# Tuning a minibinder against ribosomal protein bS20

The target was the small ribosomal subunit protein bS20 from Bifidobacterium longum.

Target sequence: MANIKSQKKRVLTNEKAHLRNVAVKSGLKTAIRATREAIAAGDKAAAEAAYKVAAQKLDKAAGAGVIHKNQAANRKSGLAVAINAL

Starting minibinder sequence: PPELQAIVDEARVELARGGLSIDEILAIGKKYLDRLVAEMKAMGYSPDEVDSEGRTAEKIMELGAKAMSSPADFAKFIVMILNQVMNFMHDQ

The two are predicted to dock like this:
């Protein structure tokens, strides 16, 4: 009785965590795409503004364990190199 | 997907050679990017999205070639960009 109720709660909690991680990754992809599009357009000011948002989201996602810290660092480095060359 | 990973792994091996210039590394990066884009289309990913990601990656590679003076660092940068293109489609 109590074990079954605890298992149902655990399942629901795991589903909430999974959905939250999906939402975090989706927002991250959107911010990265906006930065990439500004870079492709050659708009340094727009790229810098979008990069700031993407970098904050990358760092937050890595701190929360949603992505590996190496993925966050690599993503930031690639975007920064390109923006600095604009 | 193992088909995409194989392409990136080949790029990593070829770029690990010494004695490559920035221009040679860029040409190799573009070659493998074209292969990656073609394989993604063959696997059924959206041609419009794959082409858009590919054009953006190519521009970033070109900007990196202007910004970086170390062939070794630029080779790592190219592999990193190829991995990012592969992971973009994998996460979709």
């Amino acid at each position: 009785m109590a074990n079954i109720k605890s298992q149902k709660k655990r399942v629901l909690t795991n589903e909430k965590a999974h959905l939250r991680n999906v939402a975090v990754k989706s927002g991250l992809k959107t911010a990265i795409r906006a930065t990439r599009e500004a870079i492709a357009a050659g708009d340094k000011a727009a790229a810098e503004a979008a990069y700031k948002v993407a970098a904050q989201k990358l760092d937050k996602a890595a701190g929360a364990g949603v992505i590996h810290k190496n993925q966050a660092a690599n993503r930031k480095s690639g975007l920064a190199v390109a923006i600095n060359a604009l | 997907p193992p088909e995409l990973q194989a392409i990136v792994d080949e790029a990593r091996v070829e770029l690990a050679r010494g004695g490559l210039s920035i221009d040679e590394i860029l040409a190799i990066g573009k070659k493998y990017l074209d292969r990656l884009v073609a394989e993604m289309k063959a696997m059924g990913y959206s041609p419009d999205e794959v082409d858009s990601e590919g054009r953006t990656a190519e521009k970033i590679m070109e900007l990196g070639a202007k910004a970086m003076s170390s062939p070794a660092d630029f080779a790592k940068f190219i592999v990193m960009i190829l991995n990012q293109v592969m992971n973009f489609m994998h996460d979709q």

All the structures and binding effects described here were predicted by computer, and none was measured in a laboratory.

## 1. F77->Y and M89->P

The first mutant combined F77->Y, in the binder's fourth helix, with M89->P, in the loop beyond it, and ranked better than the starting design. The original binder could not be placed reliably on the target, but this one could. Its Y77 lay against target G78 and V81 and hydrogen-bonded to the backbone of G78, using a hydroxyl that phenylalanine lacks. Binder P89 made no consistent contact, though proline may have stiffened the loop. Neither mutation was tested alone, and both were carried forward in the reference, the best design so far.

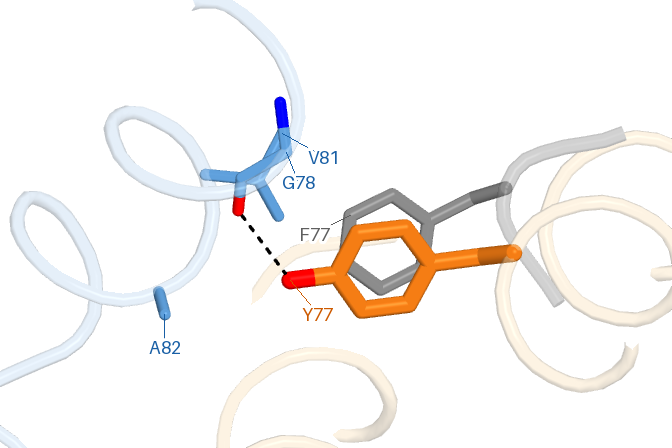
Binder mutation F77->Y, with the old side chain in gray, the new one in orange and target G78, V81 and A82 in blue. Throughout, dashed lines are the polar contacts of just the one model drawn; the description keeps to bonds found in a majority of the models.

## 2. L63->N

With L63->N, in the binder's third helix, computed binding went up. Leucine had rested against target A82, A85 and L86. Asparagine kept the L86 contact and hydrogen-bonded to the backbone of target I39, which may have helped position the helix.

The surrounding interface shifted too. Binder E49 gained salt bridges to target K29 and R33, and binder I60 traded target A82 for A40. Binder T56 and M68 lost their contacts with target A40 and V81, respectively. This mutant became the reference.

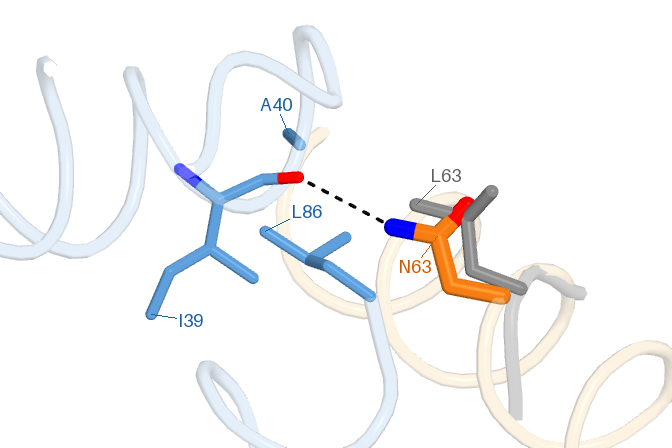
L63->N beside target I39, A40 and L86, with the previous binder laid onto the mutant's pose.

## 3. E49->D

Shortening an acidic side chain in the third helix with E49->D left computed binding essentially unchanged. Aspartate formed salt bridges with target K29 and R33, just as glutamate had. Those long, flexible partners could probably accommodate either length, provided the negative charge remained. The reference kept E49.

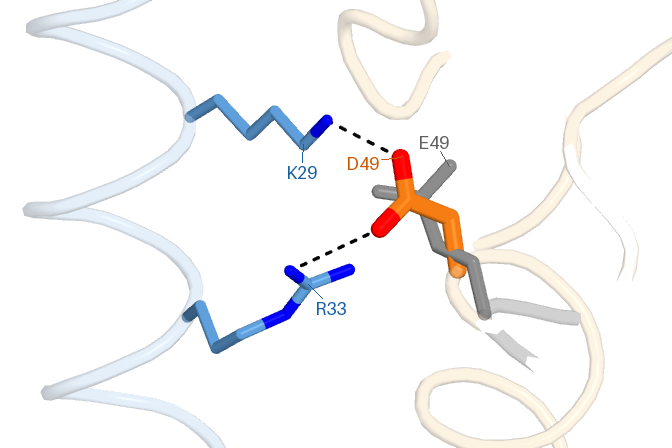
E49->D shown with target K29 and R33.

## 4. K59->Y and V85->W

The pair K59->Y and V85->W scored far below the reference. Binder K59, in the third helix, had leaned on target A40, while V85, in the fourth, had only grazed target R36. With both replaced by aromatic residues, the binder had no dependable placement. The rings may have been too bulky, but their separate effects could not be told apart. Both mutations were dropped.

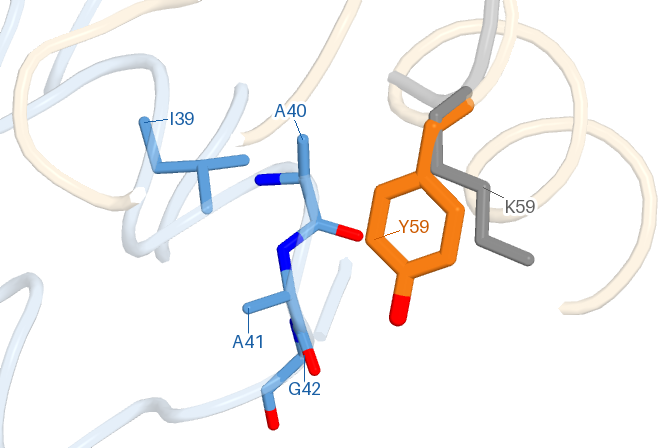
K59->Y near target I39, A40, A41 and G42, with the mutant laid onto the reference's pose.

## 5. A57->V and F88->L

Together, A57->V and F88->L were predicted to weaken binding sharply. In the binder's third helix, A57 had brushed target R36, whereas valine found no lasting partner. In the binder's terminal loop, F88 had sat against target K29, I32 and R33, whereas leucine only skimmed R36 and R75.

Binder E49 also lost its salt bridge to target R33, and binder A67 left target A85. New hydrogen bonds, from binder N63 to the backbone of target A40 and from the backbone of binder Q84 to target R36, did not make up the difference. Losing the aromatic ring was a plausible cause, though it was not tested separately. Neither mutation was kept.

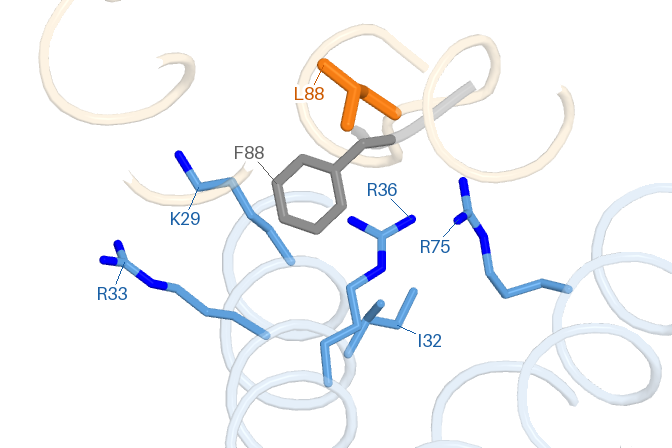
F88->L among target K29, I32, R33, R36 and R75.

## 6. N63->P

The N63->P mutant ranked far worse than the reference. Asparagine had bonded to the backbone of target I39 and touched L86, but with proline the binder's position became uncertain. Proline cannot donate a hydrogen bond and tends to kink helices, so it may have disturbed the third helix as well as removing a contact. N63 stayed.

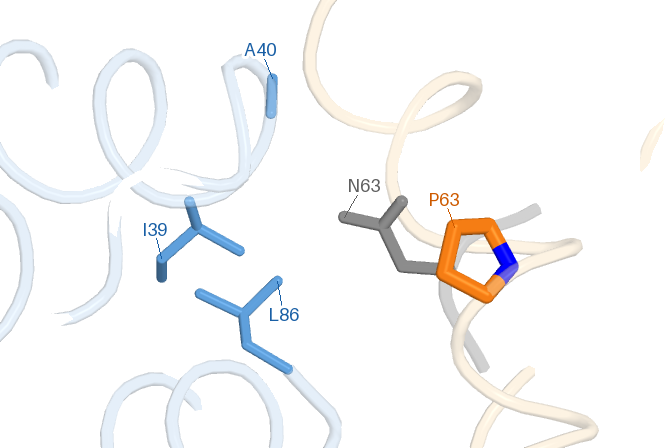
N63->P beside target I39, A40 and L86, with the mutant overlaid on the reference's pose.

## 7. E49->Y

Computed binding went down steeply with E49->Y. Tyrosine removed the charge that had paired with target K29 and R33, and no convincing arrangement of the complex emerged. Since aspartate had been tolerated, the likeliest reading was that this position needed an acid, although the ring's bulk could also have hurt. The mutation was discarded.

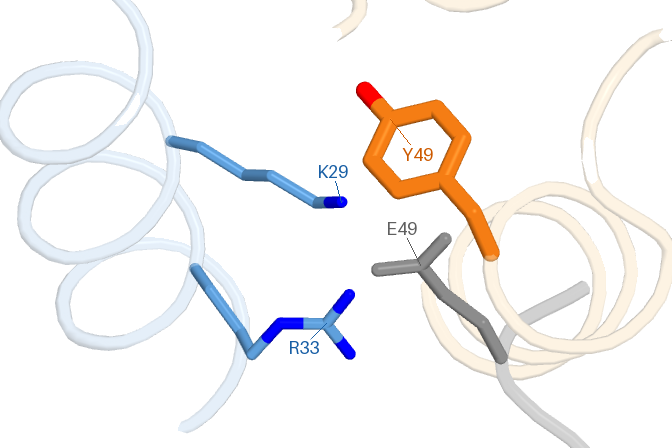
E49->Y next to target K29 and R33.

## 8. K59->S

K59->S scored far below the reference and was not kept. The binder no longer had a well-defined position, a large effect that lysine's modest contact with target A40 did not fully explain. Serine lacks lysine's long hydrocarbon stem and is less favorable in a helix, and either difference might have mattered.

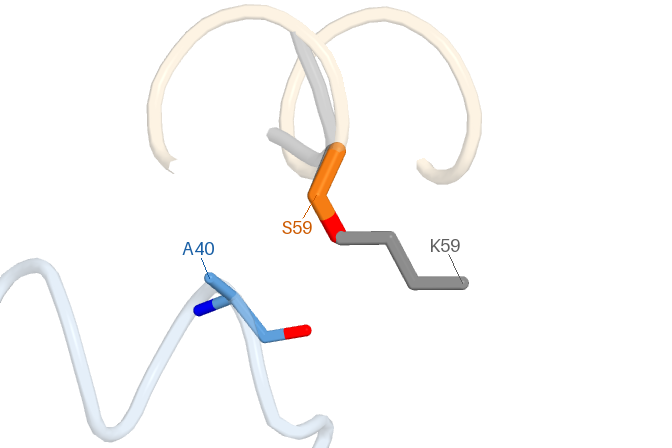
K59->S near target A40, with the mutant placed in the reference's pose.

## 9. Q84->W

In the binder's fourth helix, Q84->W was predicted to weaken binding. Glutamine had hydrogen-bonded to the backbone of target N74 and lain against R75, bonding to that arginine through both its side chain and its own backbone. Tryptophan instead pressed against target R36, G78 and L79. Binder M80 also lost touch with target V81, and the backbone of binder N87 lost its hydrogen bond to target R75. The large ring apparently could not replace the polar network, and Q84 remained.

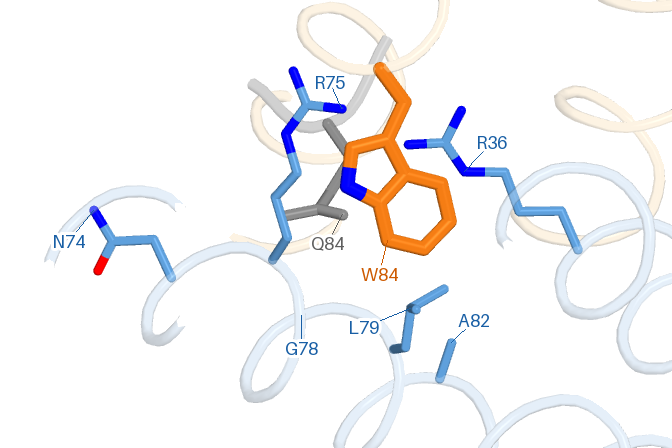
Q84->W with target R36, N74, R75, G78, L79 and A82.

## 10. Y77->E

With Y77->E, the design ranked far worse. In the current reference, the tyrosine covered target V81, A82 and A85, a patch of small nonpolar side chains. The glutamate mutant could not be positioned with confidence, perhaps because burying a charge on that patch would mean shedding water with no opposite charge in return. The reference kept Y77.

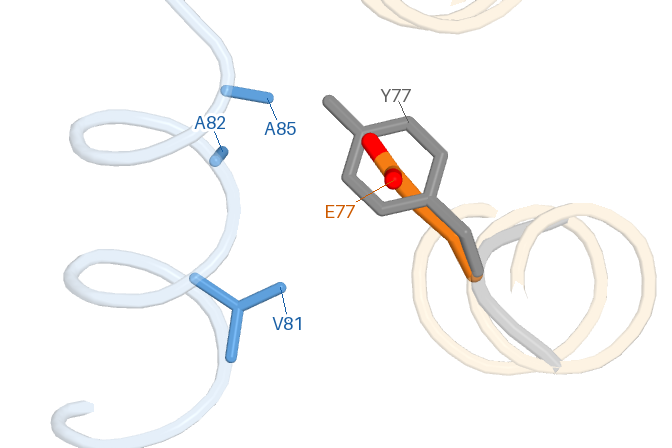
Y77->E facing target V81, A82 and A85, with the mutant laid onto the reference's pose.

## 11. Q84->N

Q84->N sent computed binding down sharply, and left the binder without a reliable placement. Asparagine carries the same amide as glutamine on a side chain one carbon shorter. The hydrogen bonds to target N74 and R75 therefore seemed to depend on reach as well as chemistry, in contrast to the salt bridges at binder position 49. The mutation was dropped.

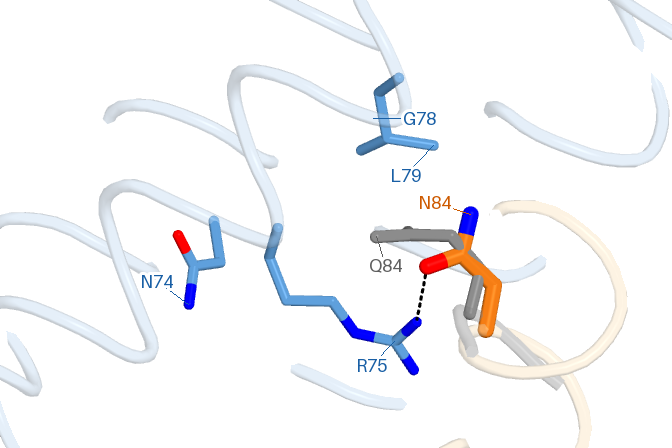
Q84->N alongside target N74, R75, G78 and L79.

## 12. I60->Q

The third-helix mutation I60->Q scored far below the reference. Isoleucine had nestled against target R36, I39 and A40, while the glutamine mutant gave no trustworthy model of the complex. A polar amide was probably a poor match for a surface formed by isoleucine, alanine and, presumably, the hydrocarbon part of arginine. I60 was retained.

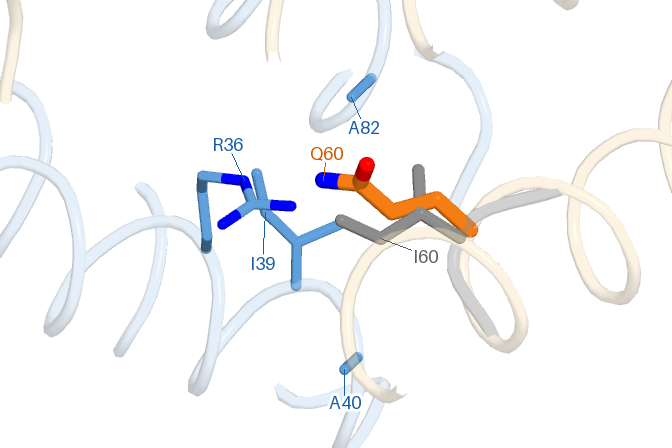
I60->Q near target R36, I39, A40 and A82, with the mutant overlaid on the reference's pose.

## 13. V85->E

V85->E, in the fourth helix, was predicted to strengthen binding greatly. Where valine had made only glancing contact with target R36, glutamate formed a salt bridge. Its extra length and negative charge appeared to suit an arginine that was already close by. In the binder's terminal loop, D91 also gained a salt bridge to target K29. This mutant became the new reference.

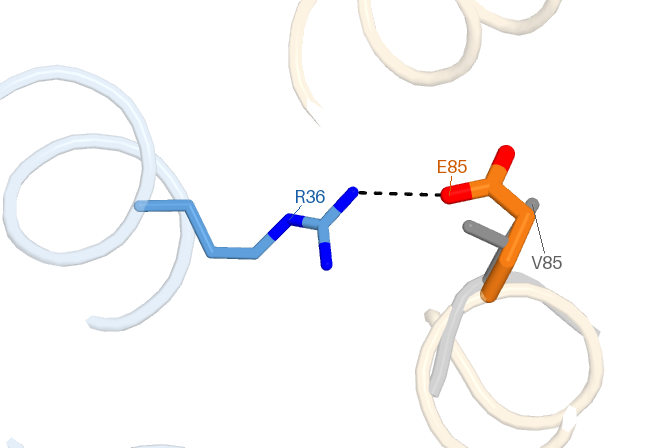
V85->E shown with target R36.

## 14. I60->V

Trimming a carbon with I60->V made the design rank worse than the new reference. Valine still met target I39 and A40 but no longer reached R36. The backbone of binder E53 also lost its hydrogen bond to target R36, although that of binder P89 gained one to target K29. Taken with the glutamine result, this suggested that the position needed both nonpolar character and sufficient size. Isoleucine stayed.

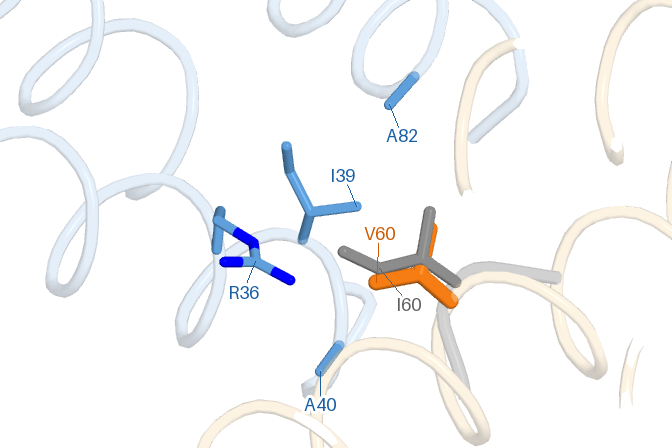
I60->V beside target R36, I39, A40 and A82.

## 15. N63->T and F88->Y

The double mutant N63->T and F88->Y ranked about level with the reference. Threonine hydrogen-bonded to the backbone of target A40 instead of I39 and gave up the L86 contact. Tyrosine stayed against target K29 and I32, though not R33. Binder M68 took over from A67 in contacting target A85, and the backbone of binder P89 bonded to target K29.

Both mutations preserved the kind of side chain, one small and polar and the other aromatic, which may explain the tolerance. A gain from one could also have masked a loss from the other. The reference was left as it was.

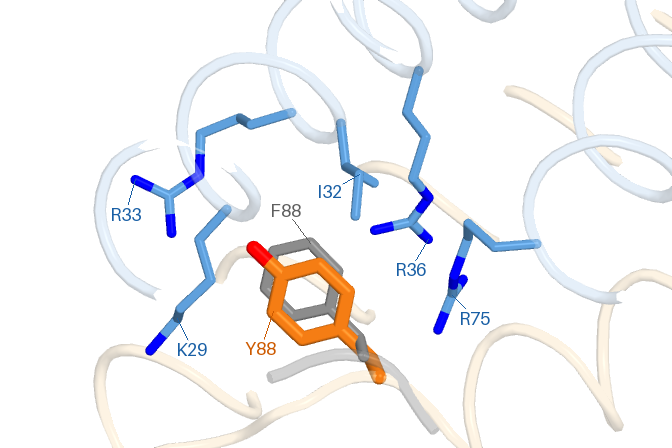
F88->Y among target K29, I32, R33, R36 and R75.

## 16. Y77->V

Y77->V was predicted to weaken binding substantially. Tyrosine had spanned target V81, A82 and A85, but valine only just reached V81. In the neighboring helix, binder N63 and A67 also lost their respective contacts with target L86 and A85. Nonpolar character alone seemed insufficient when the side chain was too short to cover the patch, and the mutation was not kept.

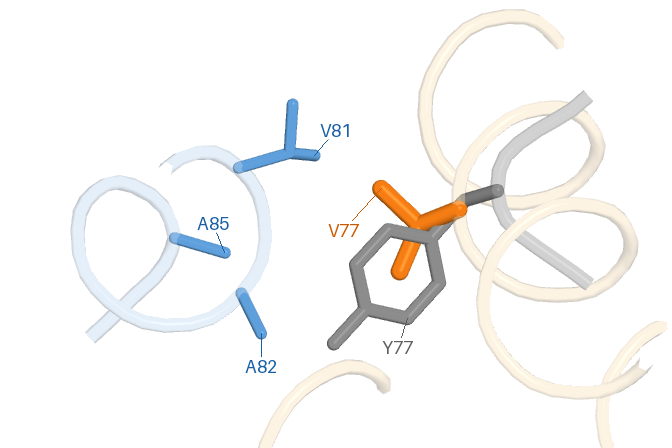
Y77->V opposite target V81, A82 and A85.

## 17. Y77->I

The Y77->I mutant scored far below the reference. Like valine, isoleucine merely brushed target V81, and the same contacts with target L86 and A85 disappeared. Binder N63 gained a hydrogen bond to the backbone of target A40, and the backbone of binder P89 gained one to target K29, without rescuing the design. A branched aliphatic side chain apparently could not match the reach and flat face of the ring, so Y77 remained.

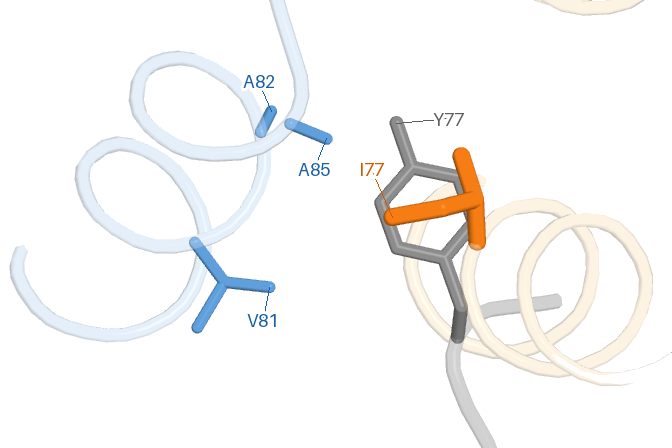
Y77->I with target V81, A82 and A85.

## The final design and what the target favored

The best design was mutant 13, which carried F77->Y, M89->P, L63->N and V85->E. It ranked far better than the starting design, and its interface was predicted with confidence.

Final sequence: PPELQAIVDEARVELARGGLSIDEILAIGKKYLDRLVAEMKAMGYSPDEVDSEGRTAEKIMENGAKAMSSPADFAKYIVMILNQEMNFPHDQ

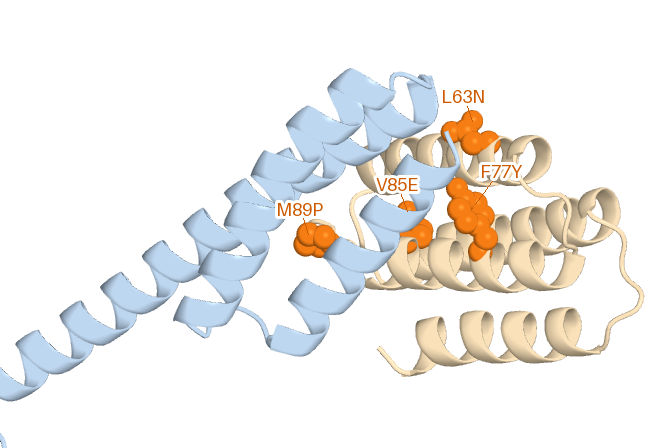
The whole final complex, with the target in pale blue, the binder in pale orange and the side chains that differ from the start as orange spheres.

The binder's third and fourth helices and terminal loop carried the interface. Opposite the target's basic K29, R33 and R36, the predictions favored acidic side chains: glutamate or aspartate at binder position 49, and glutamate at 85. Binder E53 and D91 also formed salt bridges there, but were never mutated.

Against the target's nonpolar surfaces, the predictions favored side chains large enough to cover them. Binder Y77 suited target V81, A82 and A85, while binder I60 suited the surface around target I39 and A40, with K59 best left beside it. An aromatic ring at binder position 88 also appeared useful against target K29 and I32, although that evidence came only from double mutants.

Where the target offered backbone hydrogen bonds, the predictions favored polar side chains of suitable length: glutamine at binder position 84, and asparagine or possibly threonine at 63. They argued against proline at 63, tyrosine at 49, serine at 59, a smaller or polar residue at 60, a shorter or bulkier one at 84, and an acidic or branched aliphatic residue in place of the ring at 77.